# Fitting a minibinder to the helices of an ATPase

The surface this binder covers is mostly helical: two stretches of the target, rich in hydrophobic side chains and dotted with charges, joined by a short loop. The target is an ATPase from an unclassified Candidatus Arthromitus, and the sequence may be just one domain of it.

Target sequence: MDINVIQEIQRAEEQATLILDKSRDDSKKILNDALIRANNEYNTIIDLANIEYKKILQDYENQGKNAVTNLDSKHHTFEVSSISNDKRELAINKIMQEIINLWQ

Starting binder, 94 residues with three helices: MIDEIVEAIYKYLYNDDDDDDDLEEVIKLVKKFSRKAKKKIEKKGKKALKKAAKKGPKAVKAVILQVKIQQKKAMKAIMPFITFLFDLLSPGSS

Every structure and every effect on binding described here is computed, not measured. Each candidate is made from the parent sequence, meaning the best design so far, and is compared with it. Changes are always to the binder.

## 1. I2L

Is the I2L candidate predicted to bind more tightly or more loosely than the parent sequence? Far more loosely.

Binder I2, at the start of helix 1, rests against target Q63. Leucine is the same size but branches one carbon farther out, and with it the model finds no reliable placement for the binder. The contacts do not explain so large an effect. The starting design remains the parent.

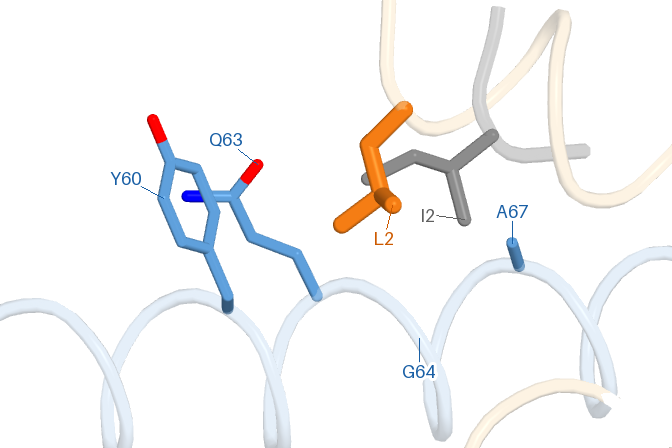
I2L beside target Y60, Q63, G64 and A67, with the old side chain gray, the new one orange and target residues blue. These views use one predicted model apiece and draw its polar contacts as dashes; the text counts only contacts that most of the models share.

## 2. K31Y and F33T

In which direction does predicted binding move with K31Y and F33T? Downward.

In helix 2, binder K31 forms a salt bridge with target E98, and F33 lies against target Y60. Tyrosine gives up the charge pair and leans on target L102 instead, while the small threonine makes no lasting contact. Either loss could account for the decline, and neither change is kept.

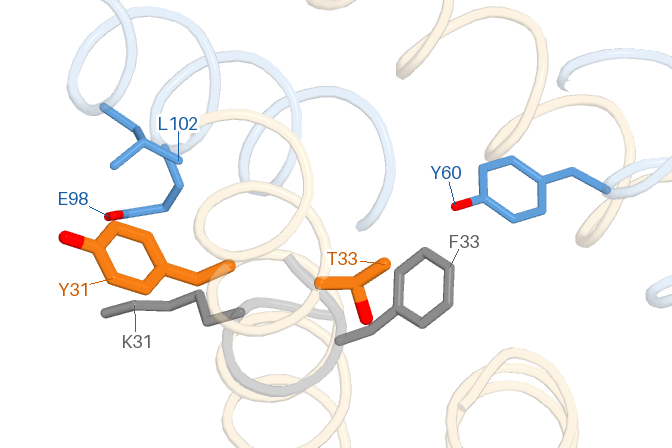
K31Y and F33T with target Y60, E98 and L102.

## 3. Y12K and F33L

Is the modelled effect of Y12K and F33L on affinity positive, negative or null? Strongly negative.

Binder Y12, in helix 1, hydrogen-bonds with target K87 and lies against it and A91. Lysine would bring a positive charge next to that target lysine, while leucine at 33 removes the ring facing target Y60. The complex is too uncertain to show which matters more, and the parent stays.

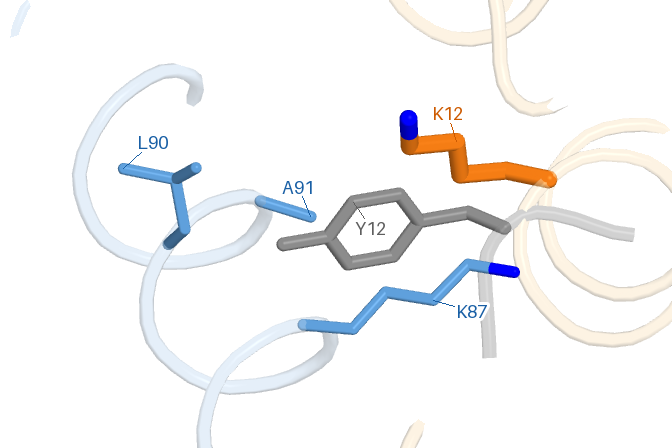
Y12K with target K87, L90 and A91.

## 4. A77Q

Does A77Q favour or disfavour complex formation in the model? Neither; it is about the same.

Binder A77, in helix 3, touches target Y53. Glutamine keeps that contact and adds a hydrogen bond to the tyrosine. There is evidently room for a longer side chain, but the bond may only repay the cost of taking the amide out of water. Alanine is retained.

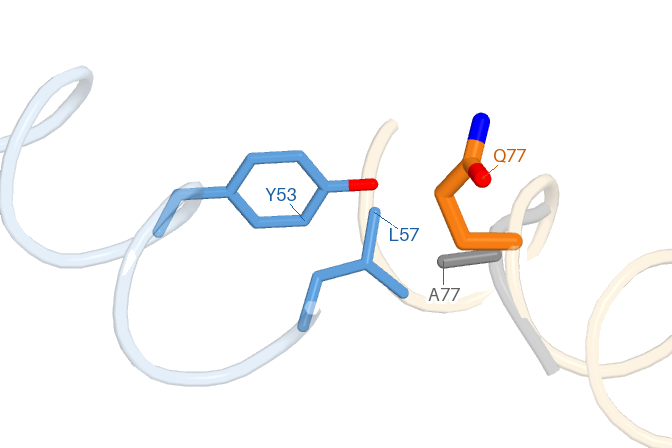
A77Q with target Y53 and L57, the old binder laid onto the new pose.

## 5. I27F and S34Q

Does a candidate with I27F and S34Q gain or lose predicted affinity? It loses affinity.

In helix 2, binder I27 sits against target K94 and E98, whereas phenylalanine holds only E98. Binder S34 hydrogen-bonds to target W103, whereas glutamine merely touches it. Nearby, binder R35 loses target L102. The larger side chains may fit this stretch less well, though their effects cannot be separated. Both are discarded.

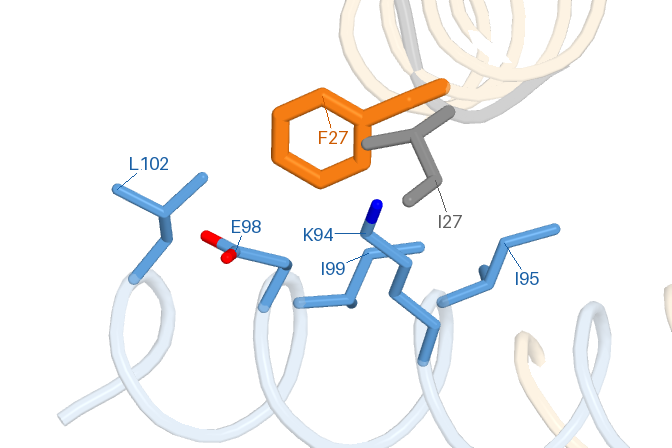
I27F with target K94, I95, E98, I99 and L102.

## 6. F84Y and F86K

Do F84Y and F86K reduce predicted binding? Yes, severely.

In helix 3, binder F84 lies along target E61 and K65, and F86 nestles against the hydrophobic target residues A91, I92 and I95. The candidate yields no dependable complex. Putting a charge into that nonpolar patch is the likelier cause, but the added hydroxyl at 84 may contribute. The parent is unchanged.

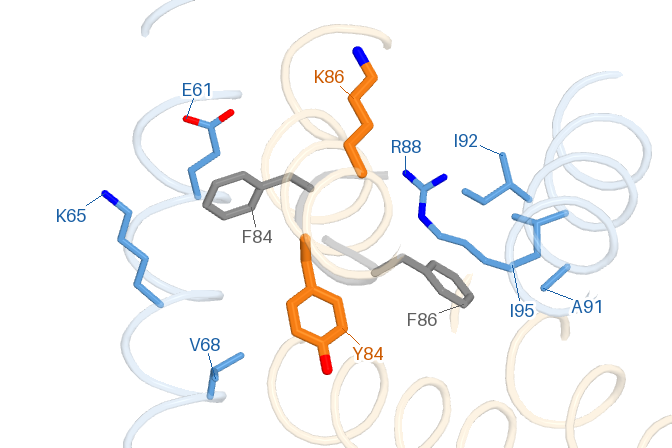
F84Y and F86K laid onto the earlier design's pose, with target E61, K65, V68, R88, A91, I92 and I95.

## 7. A37Q

Compared with the parent sequence, is the A37Q candidate expected to be a tighter or a looser binder? Tighter.

Binder A37, in helix 2, only grazes target Y60. Glutamine reaches far enough to lie against the tyrosine and hydrogen-bond with it, and binder A77 now meets Y60 too. Binder Y10 loses target H75 and binder I78 loses target W103, but the fuller engagement of Y60 appears to outweigh this. This single change is carried forward in a new parent.

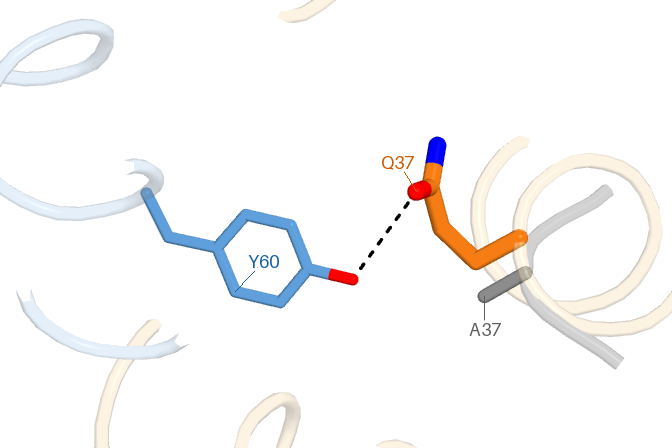
A37Q with target Y60.

## 8. D3E and F33R

Which way do D3E and F33R shift modelled binding? It deteriorates.

In helix 1, binder D3 skims target A67 and N70, and the longer glutamate settles against A67. Arginine at 33 still touches target Y60, as phenylalanine does, but neighbouring binder Q37 loses both its packing and its hydrogen bond there. Binder V6 also lets go of target L71. Disturbing Q37 is a plausible cause, so far as a paired change can tell us. Neither change is adopted.

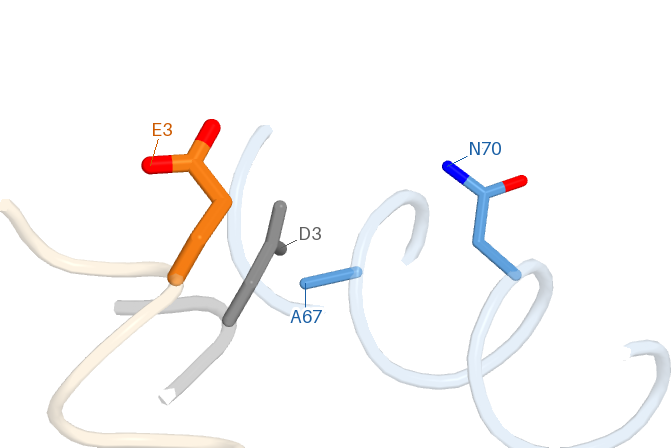
D3E with target A67 and N70.

## 9. M75V and T83I

Are M75V and T83I, taken together, positive, negative or null for predicted affinity? Essentially null.

Both lie in helix 3. Valine at 75 keeps methionine's contact with target W103. Binder T83 is at the fringe of target R88, I92 and M96, and isoleucine makes firmer contact with I92. The added hydrophobic contact brings no net gain in this pairing, so the parent stays.

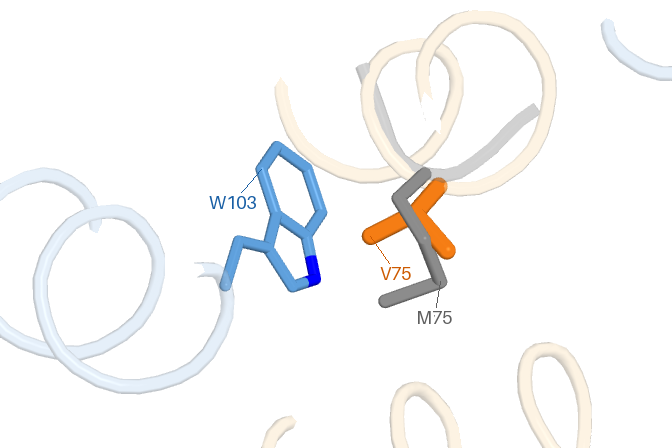
M75V with target W103.

## 10. V6F and F84H

Is the modelled complex favoured or disfavoured by V6F and F84H? Heavily disfavoured.

In the starting design, binder V6 in helix 1 fits against target A67, V68 and L71, where a phenyl ring may be too bulky. Histidine at 84 offers a smaller, more polar ring to target E61 and K65. No trustworthy arrangement emerges, so crowding and lost packing both remain conjectures. Both changes are dropped.

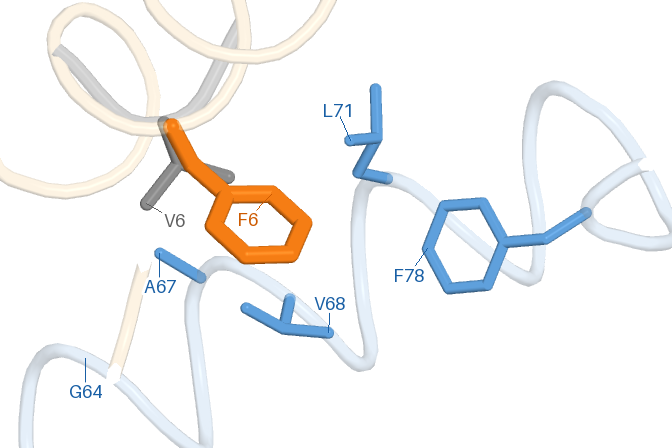
V6F laid onto the earlier design's pose, with target G64, A67, V68, L71 and F78.

## 11. K73M and D87N

With K73M and D87N, is affinity expected to be gained or lost? It is gained.

In the starting design, binder K73 in helix 3 hydrogen-bonds to target N50 and touches Y53. Methionine forgoes the bond and spreads across target A49, E52 and Y53; a flexible, uncharged chain may suit this partly nonpolar surface. Farther along the helix, asparagine at 87 replaces a salt bridge to target R88 with a hydrogen bond. The credit belongs to the pair, and both join A37Q in the parent.

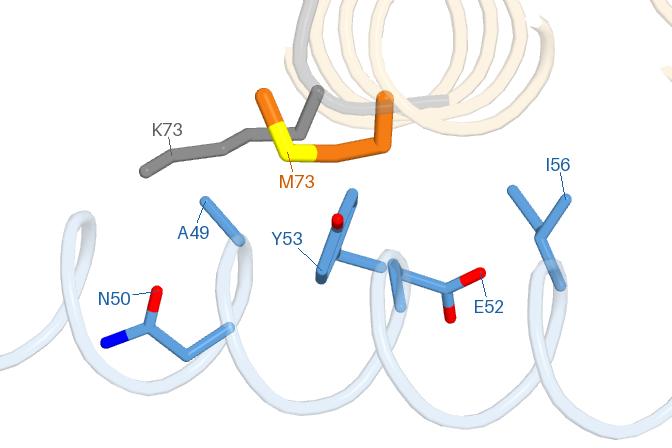
K73M with target A49, N50, E52, Y53 and I56.

## 12. E7K and Q70R

Do E7K and Q70R weaken binding in the model? No, it holds about level.

In this parent's model, binder E7 in helix 1 only brushes target L71, and lysine does the same. In helix 3, binder Q70 touches target E52, and arginine turns that into a salt bridge. Exposed charge pairs compete with water, which may explain why nothing is gained. The parent is retained.

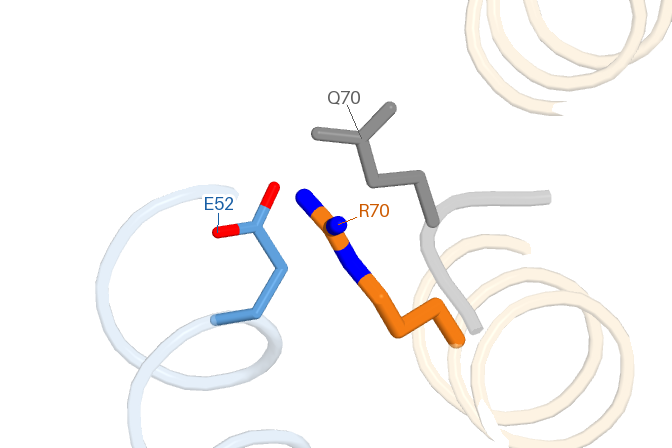
Q70R with target E52.

## 13. L65F and P80D

Do L65F and P80D make for a tighter or a looser predicted binder? A tighter one.

Near the start of helix 3, binder L65 touches target I45, and the broader phenylalanine covers target Y42 as well. Aspartate at 80 keeps proline's contact with target L57 and adds a hydrogen bond to target Y53. Removing a proline from mid-helix may also steady the backbone. In helix 2, binder I41 now meets target W103, and K38 bonds to the backbone of target L102. Neither change is tested alone, and both pass into the parent.

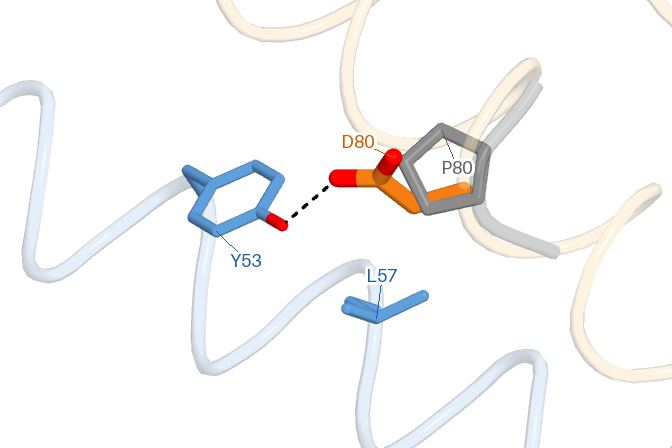
P80D with target Y53 and L57.

## 14. D80V and S93R

Does computed binding move up or down with D80V and S93R? It shows no clear movement.

Valine at 80 stays against target L57 but cannot hydrogen-bond to Y53, and binder K76 loses its bond to that tyrosine too. In the binder's tail, S93 has no stable partner, and arginine only skims target N85. The aspartate's hydrogen bond therefore looks dispensable, suggesting that the previous gain owes more to F65 or to removing proline. The parent keeps D80 and S93.

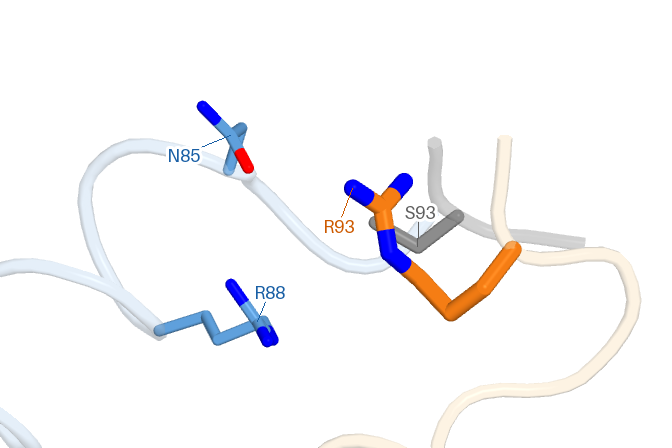
S93R with target N85 and R88.

## 15. Y12W and K38E

What sign does the predicted effect of Y12W and K38E take? Neither; it is close to null.

Tryptophan at binder position 12 loses tyrosine's hydrogen bonds with target K87 but covers more surface, touching target I83, K87, R88 and A91. Glutamate at 38 stays against target W103 while giving up the bond to the L102 backbone. Broader aromatic packing may offset the lost bonds. The parent does not change.

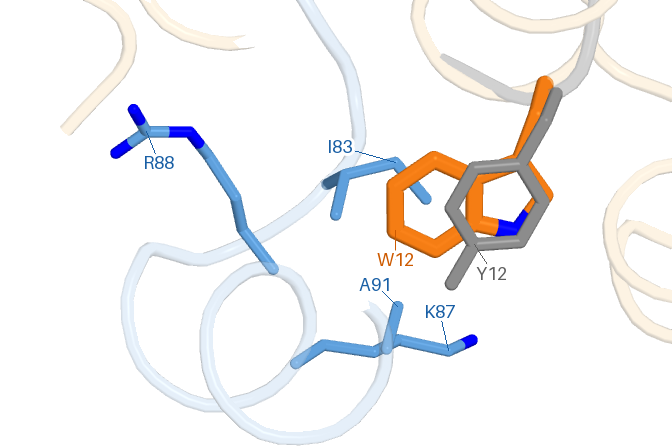
Y12W with target I83, K87, R88 and A91.

## 16. T83I and S93P

Do T83I and S93P help or hinder formation of the modelled complex? Neither, to any clear degree.

This time isoleucine at binder position 83 stays at the margin of target I92 and M96, just as threonine does. Proline in the tail, like serine, finds no regular partner. Both positions seem peripheral, and the changes are not kept.

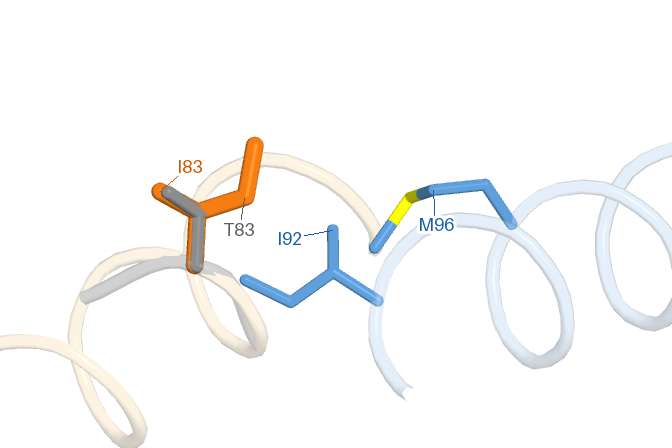
T83I with target I92 and M96.

## 17. D19S and K76R

Is predicted affinity gained or lost with D19S and K76R? Neither; it is roughly conserved.

In helix 2, serine replaces binder D19's salt bridge to target K87 with a hydrogen bond. In helix 3, arginine still lies against target Y53 but lacks binder K76's hydrogen bond to it. Both target residues stay in contact, which may be enough. The parent stands.

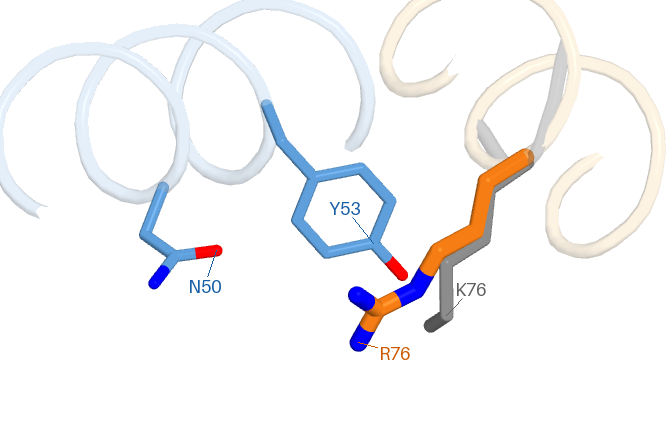
K76R with target N50 and Y53.

## What this target wants from a binder

The best design is candidate 13, which carries A37Q, L65F, K73M, P80D and D87N. It is predicted to bind far better than the start, and its interface is modelled with confidence.

Final sequence: MIDEIVEAIYKYLYNDDDDDDDLEEVIKLVKKFSRKQKKKIEKKGKKALKKAAKKGPKAVKAVIFQVKIQQKMAMKAIMDFITFLFNLLSPGSS

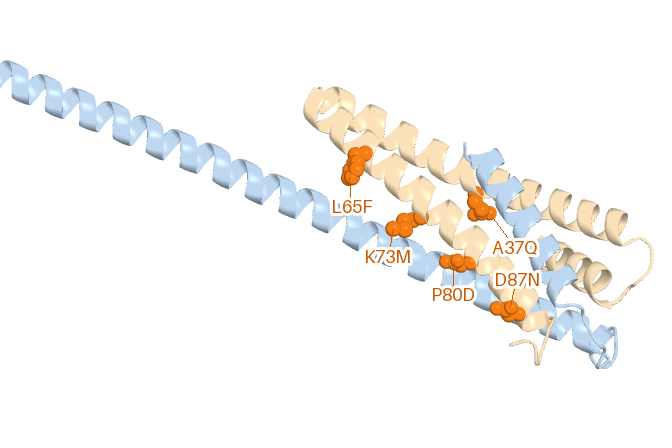
The whole final complex, with the target pale blue, the binder pale orange and the side chains that differ from the start as orange spheres.

The predictions favour close coverage of the target's aromatic and hydrophobic residues. At target Y60, they favour a glutamine at binder position 37, the only gain traced to a single change, alongside the ring of F33. Along helix 3, they favour an aromatic at 65 for target Y42 and I45, an uncharged chain at 73 for target A49 and Y53, and aspartate or valine in place of proline at 80. These helix 3 preferences come from paired changes, as does asparagine at 87.

The predictions also favour keeping binder I2, a compact V6 against target A67 and V68, a large aromatic at 12 beside target K87 and A91, and F84 and F86 against their two target helices. In helix 2, they favour retaining I27, the K31 salt bridge to target E98 and the S34 hydrogen bond to target W103. Apart from I2, the evidence for each again comes from pairs.

The changes to avoid, by these predictions, are a positive charge at binder position 12 or 86, extra bulk at 6, 27 or 34, and replacement of F33 or F84. An added polar contact at 70 or 77, or a substitution at 83 or 93, brings no predicted gain in the candidates tried.